Side chains at a nanobody interface with a DUF982 protein

The surface that the binder covered was a helical face with hydrophobic side chains in the middle and charged ones around them, bordered by a strand and loops. It belonged to a DUF982 domain-containing protein from Hyphomicrobiales, and the binder was a nanobody of 118 residues. All structures and binding outcomes here were computed, not measured.

Target sequence: MVQRLDIRSARYDRMGECVLMNGRQITLAVTRDALEALYDRAFEPEEAVLKAVEEVRRLTRLAEIVPADDGRVLITREWLLNHGRYLPAGAQGR

Starting nanobody: QVKLEESGGGLVQAGGSLRLSCAASGRTDGITVVGWFRQTPGKERELVAAIVSRDDSTHYADSVKGRFTISRDNAKSTVYLQMNSLKPEDTAVYYCAAFDGRRQALYWGPGTQVTVSS

This is the structural model for those sequences.
Amino acid sequence: MVQRLDIRSARYDRMGECVLMNGRQITLAVTRDALEALYDRAFEPEEAVLKAVEEVRRLTRLAEIVPADDGRVLITREWLLNHGRYLPAGAQGR
Amino acid sequence: QVKLEESGGGLVQAGGSLRLSCAASGRTDGITVVGWFRQTPGKERELVAAIVSRDDSTHYADSVKGRFTISRDNAKSTVYLQMNSLKPEDTAVYYCAAFDGRRQALYWGPGTQVTVSS
Repeated sequence: MVQRLDIRSARYDRMGECVLMNGRQITLAVTRDALEALYDRAFEPEEAVLKAVEEVRRLTRLAEIVPADDGRVLITREWLLNHGRYLPAGAQGR
Repeated sequence: QVKLEESGGGLVQAGGSLRLSCAASGRTDGITVVGWFRQTPGKERELVAAIVSRDDSTHYADSVKGRFTISRDNAKSTVYLQMNSLKPEDTAVYYCAAFDGRRQALYWGPGTQVTVSS
């Protein structure tokens, strides 16, 4: 279990079009289009939140290799495409 | 192919408790996560609580943490939301939603009204 993130809550932020996942020390922001790249499908906001909750372990592992900025880790589609080696099967080369 | 029905809503005084039930019927073996959302008029649905089928891990909105508990009874294909220490701001229509990972589809119940009077 990743202790640094210890995700406790999730919500959808319409302004940023992302799922915000709050941990004890760090907030993880995963953009909707990053989730769409990871899972190769479109998501509505509510689907994105539930998918992020379901996949919190995978998202936490990804967050470990993204530099934090003021206590926030941001996972974007661009970052994922530039770091495809870290994607689980099915998402690479997308 | 999955039908969800909420029950347990109603009118309650602040400080009171309610237990919502979300009964799933049909082909429920593909459901991977169940969530409770709530909505007030003119606002978007917000996640209140979720439970992951694989390991029963739970997640809560900050506004309900410590007061609400989500749980699951696999034998009855039912997910519960125990709501304690209710506040007027908890007033909303509560919706159950279930994601079927095999069909890649989200299913919604029709919703149940919760009204917390001061």

Residues are numbered sequentially along each chain, not by an antibody scheme. In the starting model, the nanobody's CDR loops and framework lay across target V49, L50 and V53, with the acidic E46, E47 and E54 and the basic R41, K51 and R57 nearby. Each mutant was built from, and compared with, the best design so far, called the parent sequence.

1. L106E replaced a CDR3 leucine that rested against target E47. The mutant was predicted to bind more weakly than the parent sequence. The glutamate still touched E47, but now put two negative charges side by side, and their repulsion probably explained the loss.

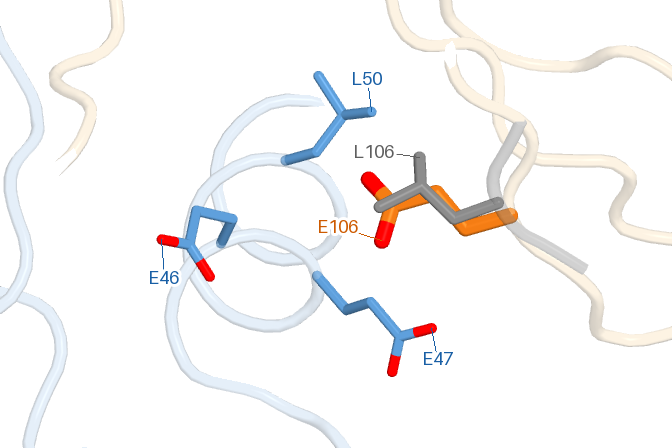
Close-up of L106E with target E46, E47 and L50, showing the old side chain in gray, the new one in orange and target residues in blue. Throughout, dashed lines are the polar contacts of just the one model drawn; a bond that most other predictions lack is treated as absent in the text.

2. H59R changed a CDR2 histidine that lay against target V53. For this mutant, the computed strength of binding shrank. The nanobody adopted a different pose, with the arginine near the similarly charged target R41. The long, positive side chain may have fitted poorly at the original site.

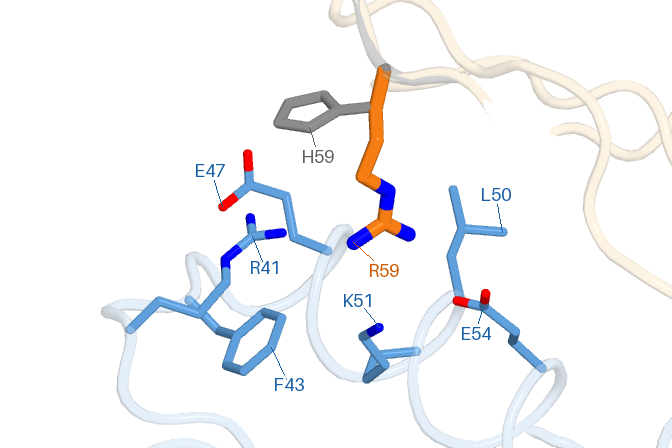
H59R with target R41, F43, E47, L50, K51 and E54, the old binder laid onto the new pose.

3. A97E altered a CDR3 alanine that only grazed target L50. The change hurt predicted binding severely. No reliable pose emerged, so the new contacts were unknown. A glutamate here would plausibly have crowded a charge between a hydrophobic side chain and the target's own acids.

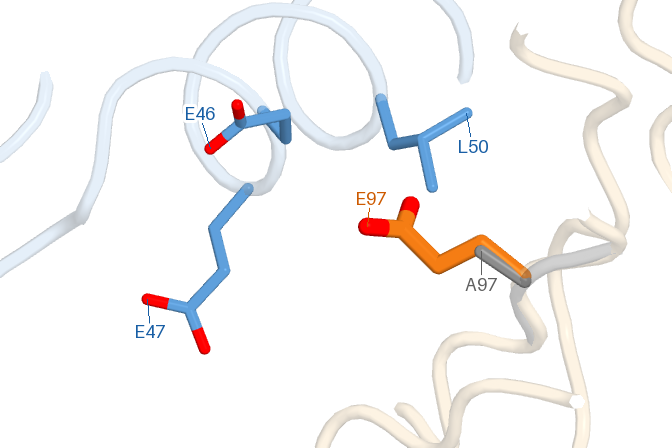
A97E with target E46, E47 and L50, the mutant laid onto the earlier design's pose.

4. V33Y, G35I, A50L and L106N came together. In CDR1, V33 contacted target L50 and E54, while G35 brushed L50. A50 in CDR2 lightly touched target L50 and V53, and L106 met target E47. Under these substitutions, modelled affinity went down sharply, and the nanobody could not be placed with confidence. Three side chains had grown over the hydrophobic center, suggesting crowding, but none could be blamed individually.

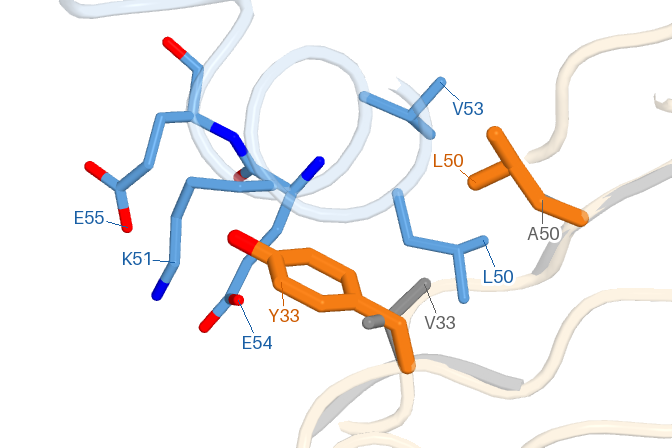
V33Y and A50L with target L50, K51, V53, E54 and E55, the mutant laid onto the earlier design's pose.

5. D55E lengthened a CDR2 aspartate that formed a salt bridge with target R57. With this substitution, binding was expected to be poorer. The glutamate kept the bridge and also leaned on R57, while binder R54 no longer sat near that arginine. These apparently favorable contacts did not explain the result.

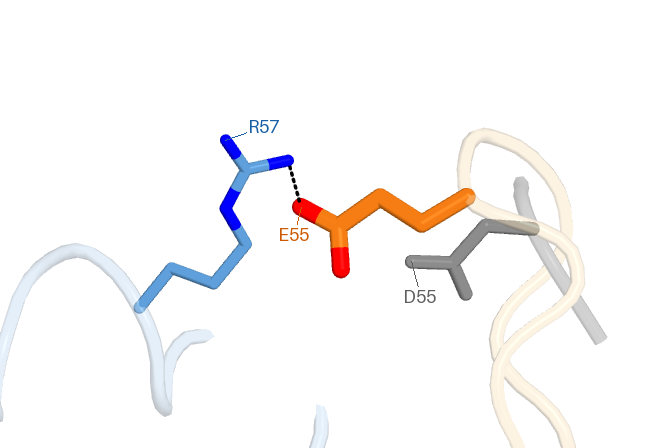
D55E with target R57.

6. A97M returned to the alanine at the edge of target L50. After this substitution, predicted affinity was lower, although methionine reached both L50 and E46 of the target. Taken with A97E, this suggested a cramped position that tolerated a large neutral side chain poorly and a charged one even less.

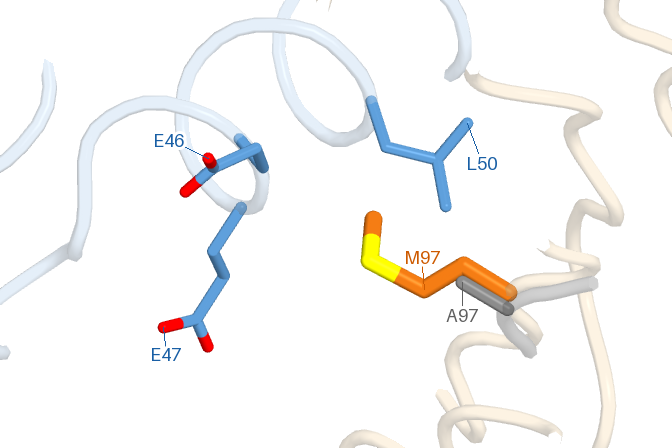
A97M with target E46, E47 and L50.

7. T32I, G35L, A50V and R54S were combined. T32 in CDR1 touched and hydrogen-bonded to target E54. R54 in CDR2 bonded to that residue's backbone and lay near target R57, while binder G35 and A50 skimmed the hydrophobic center. The mutant was predicted to bind far more weakly than the parent sequence, and had no dependable pose. Lost hydrogen bonds, added bulk or both could have been responsible.

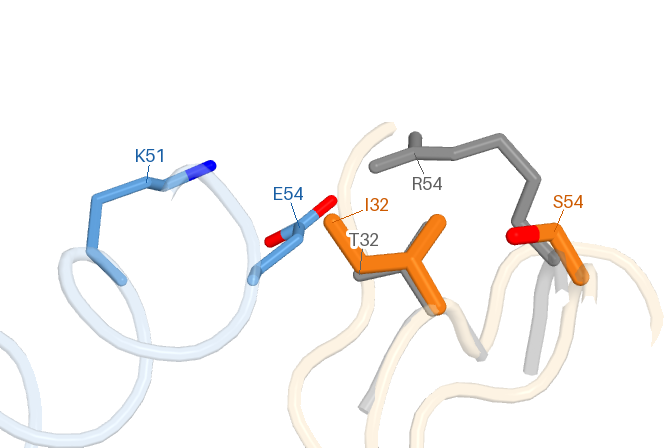
T32I and R54S with target K51 and E54, the mutant laid onto the earlier design's pose.

8. V52Q replaced a CDR2 valine that sat against target V53. For this mutant, the modelled strength of binding declined. Glutamine kept the contact and added a hydrogen bond to the V53 backbone. That bond perhaps failed to repay the cost of exchanging a compact hydrophobic group for a flexible polar one.

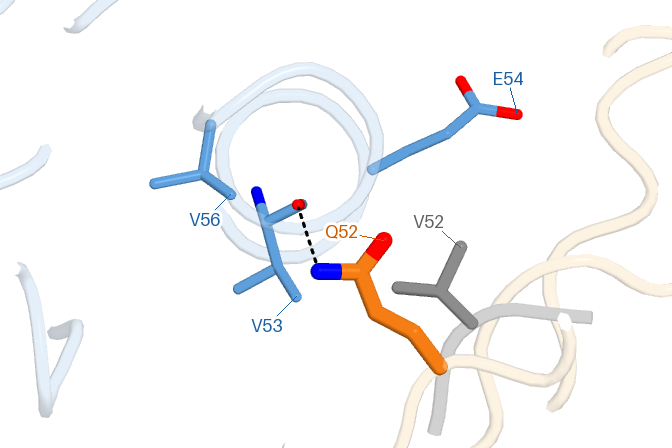
V52Q with target V53, E54 and V56.

9. G35V, A50V, F99Y and Q104E were made at once. Binder G35 and A50 made only glancing contacts around target L50. In CDR3, F99 lay on target R41 and K51, and Q104 touched R41 and bonded to it through the binder's backbone. The changes greatly hurt predicted binding, leaving no trustworthy pose. All three combinations enlarging binder positions 35 and 50 had now behaved alike, which implicated crowding without proving it.

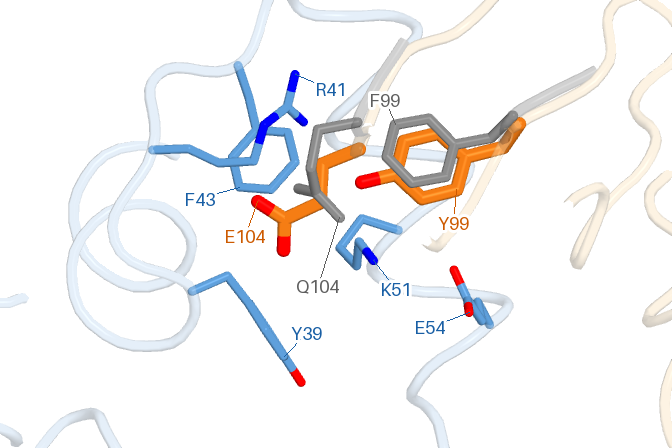
F99Y and Q104E with target Y39, R41, F43, K51 and E54, the mutant laid onto the earlier design's pose.

10. H59N revisited the histidine beside target V53. Under this substitution, computed affinity went up, and the mutant became the parent sequence. Asparagine retained the V53 contact, touched target S9 and hydrogen-bonded to the backbone of target A10. Binder K65 also settled against target R8. A short, neutral amide seemed able to engage the strand while staying on the helix, which arginine had not done.

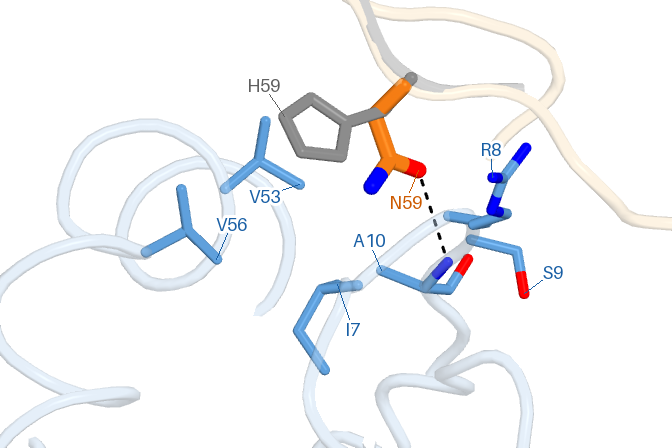
H59N with target I7, R8, S9, A10, V53 and V56.

11. R54K exchanged the arginine that hydrogen-bonded to the backbone of target E54. With lysine in its place, binding was expected to be comparable, and the parent sequence was kept. The lysine made no stable contact with the target, so the lost bond had probably contributed little.

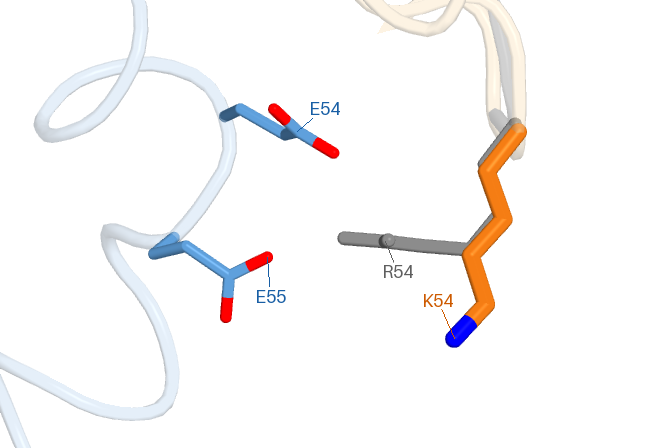
R54K with target E54 and E55.

12. D55L removed the charge from the salt bridge with target R57. After this substitution, predicted affinity was lower. Leucine merely rested on R57. Binder T32 and F99 gained contacts with target E54, while V33 lost its contact with target L50. Since glutamate had also fallen short, the position appeared to favor both the charge and the short reach of aspartate.

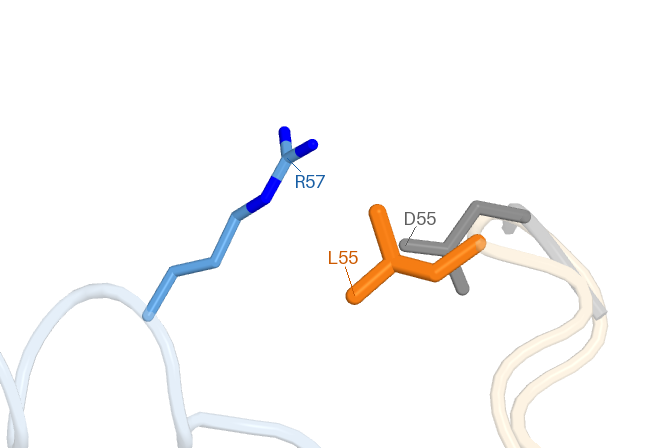
D55L with target R57.

13. F99T replaced the ring that lay on target R41 and K51. The mutant was predicted to bind more strongly and became the parent sequence. Threonine touched target L50 instead, and binder T32 lost its hydrogen bond to target E54. Reaching the hydrophobic center may have helped, but the contacts gave no clear explanation.

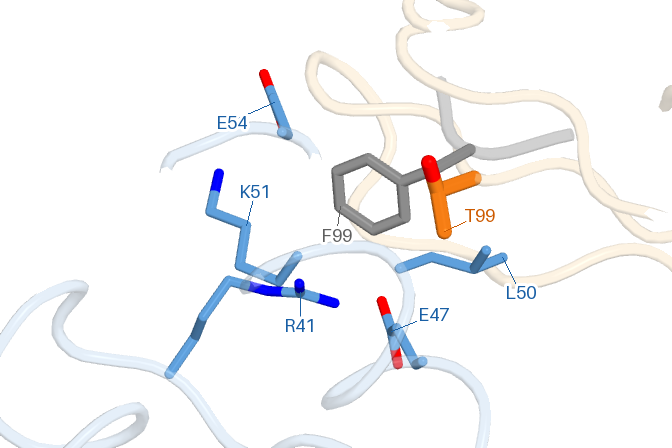
F99T with target R41, E47, L50, K51 and E54.

14. R102L changed a CDR3 arginine with no lasting target contact. For this mutant, the computed strength of binding persisted, and the parent sequence stayed. Leucine did not engage the target either, which probably explained why so large a chemical change mattered so little.

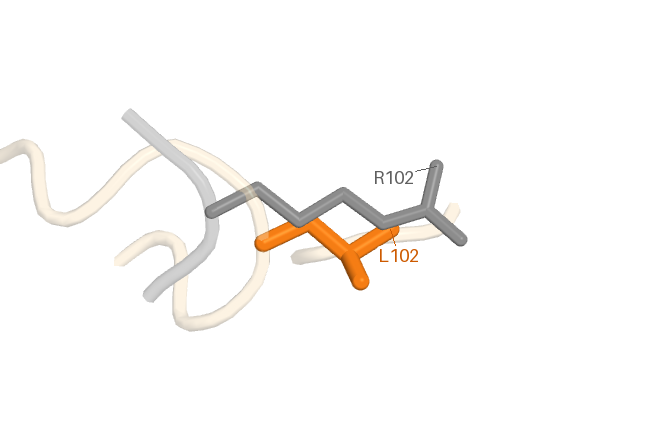
R102L, with no target residue close enough to be drawn.

15. A105G trimmed a CDR3 alanine that grazed target R41 and E47. The change was neutral for predicted binding and was not kept. The glycine backbone hydrogen-bonded to E47, and binder L106 gained contacts with target E46 and L50, but Q104 lost its backbone bond to R41. The gains and the loss may have cancelled.

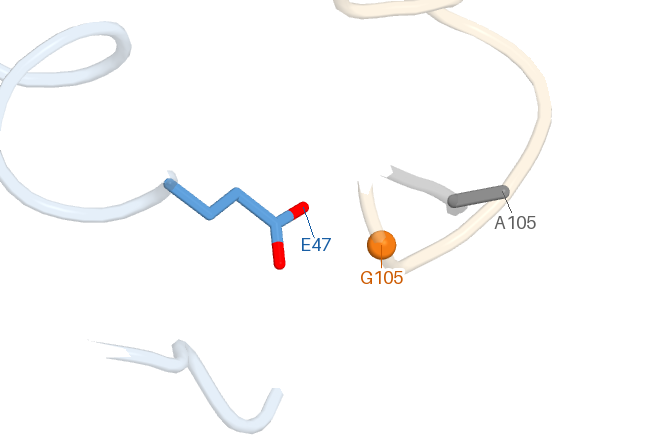
A105G with target E47.

16. T99F, Q104N, A105K and L106F altered CDR3 together. T99 touched target L50, Q104 held target R41 by contact and a backbone bond, A105 brushed target R41 and E47, and L106 rested on E47. Under these substitutions, modelled affinity went up, and the mutant became the parent sequence. F106 spread across target R41, F43, E47 and L50. N104 kept the backbone bond to R41 and added another hydrogen bond, while K105 only grazed it. The restored F99 now met target K51 and E54. Binder T32 regained its bond to E54, and R45 touched target E46. The broad aromatic contact and extra bonding were plausible causes, but no substitution was tested alone in this setting. The return of F99 suggested that the best choice there depended on its neighbors.

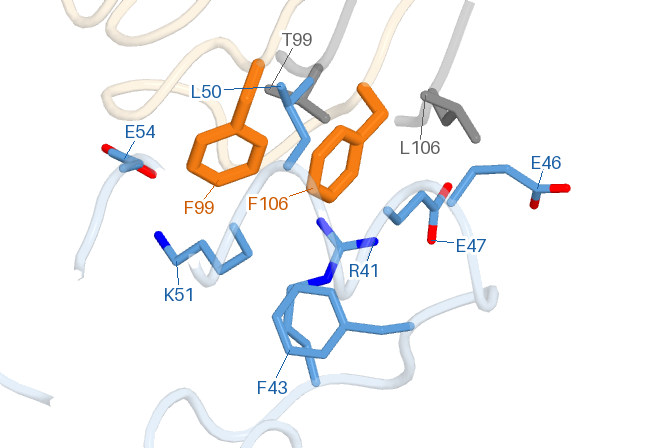
L106F and T99F with target R41, F43, E46, E47, L50, K51 and E54.

17. G35P replaced the glycine that skimmed target L50. With proline there, binding was expected to be far poorer. Proline pressed against L50, while framework residue F37 lost its own contact with that leucine. The ring may have displaced this neighbor or strained the nanobody's backbone.

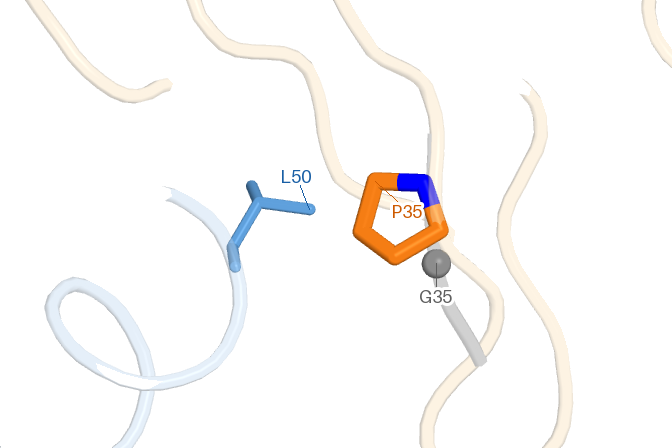
G35P with target L50.

18. G35Y substituted the same glycine, next to target L50. After this change, predicted affinity was much lower, and no credible pose was found. Two very different single substitutions now pointed to a lack of room for a side chain, in agreement with the combinations that carried valine, leucine or isoleucine here.

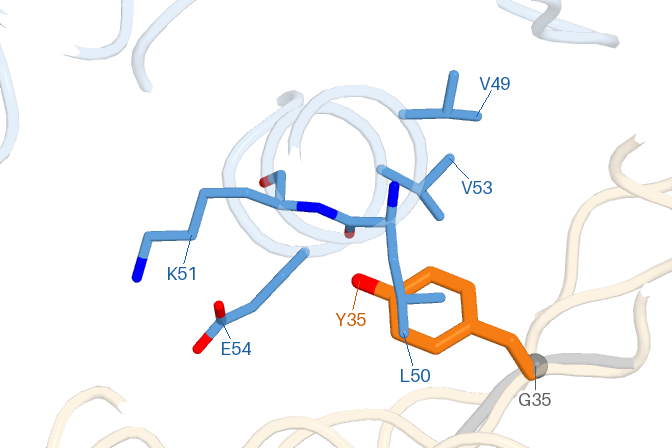
G35Y with target V49, L50, K51, V53 and E54, the mutant laid onto the earlier design's pose.

19. R54K, N59Q, N104S and F106W were combined. R54 lay near target R57, and N59 touched target S9 and V53 and bonded to the A10 backbone. N104 hydrogen-bonded to target R41, and F106 covered target R41, F43, E47 and L50. The mutant was predicted to bind more weakly than the parent sequence. K54 had no stable partner, and Q59 bonded to the backbone of target I7 and S9 instead, touching I7 and V53. S104 kept a hydrogen bond to R41 but lost the backbone one, and W106 no longer touched R41. Binder V52 gained contact with target E54, whereas T32 and F99 stopped resting on it and F99 also left target K51. A looser CDR3 fit was a possible cause, though the individual effects could not be separated.

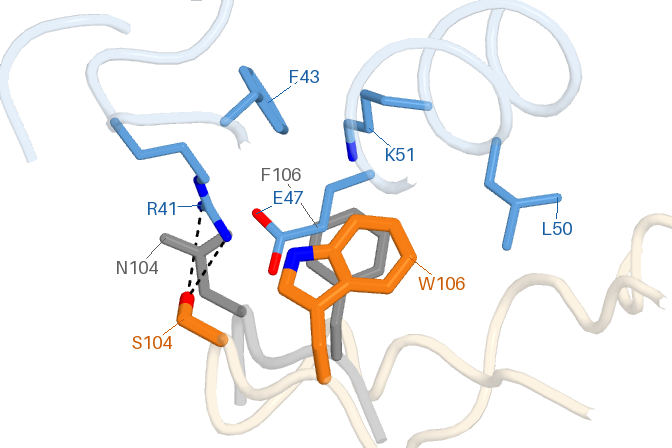
F106W and N104S with target R41, F43, E47, L50 and K51.

The best design overall was mutant 16, which differed from the start by H59N, Q104N, A105K and L106F. Its modelled interface was confident, and its predicted binding was far better than that of the starting nanobody.

Final nanobody: QVKLEESGGGLVQAGGSLRLSCAASGRTDGITVVGWFRQTPGKERELVAAIVSRDDSTNYADSVKGRFTISRDNAKSTVYLQMNSLKPEDTAVYYCAAFDGRRNKFYWGPGTQVTVSS

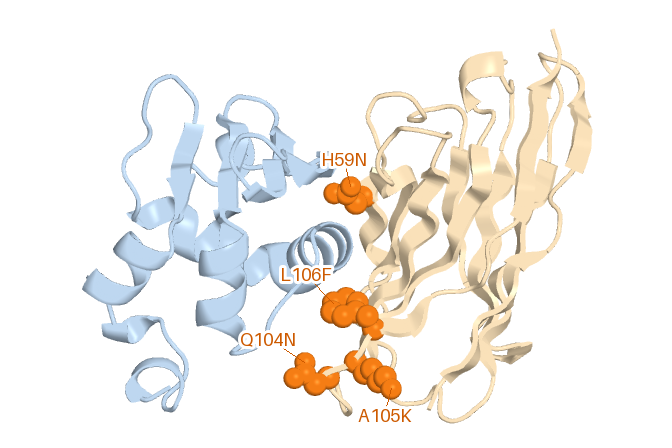
The whole final complex, with the target in pale blue, the binder in pale orange and side chains that differ from the start as orange spheres.

The predictions favored a close hydrophobic fit over target V49, L50 and V53. Binder V33, F37, L47 and V52 supplied it, with glycine at 35 and alanine at 97 apparently leaving the necessary room. Alanine at binder position 50 was also retained, although it was changed only in combinations. Framework residues F37, R45 and W108 covered target E46.

Around this center, the predictions favored short polar side chains: asparagine at binder position 59 for the target strand, and aspartate at 55 for target R57. Binder T32 bonded to target E54, and binder E44 paired with target R14. In CDR3, phenylalanine at 106 and asparagine at 104 were favored as part of a set that engaged target R41 and its surroundings. Position 99 accepted threonine or phenylalanine depending on context, and positions 54 and 102 tolerated the single substitutions tried.

The predictions argued against bulk at binder positions 35 and 97, an acid at 106 facing target E47, arginine at 59, glutamine at 52, and a longer or uncharged side chain at 55. Additional contacts often came with poorer predicted binding, so the fit of a side chain seemed to matter more than how much it touched.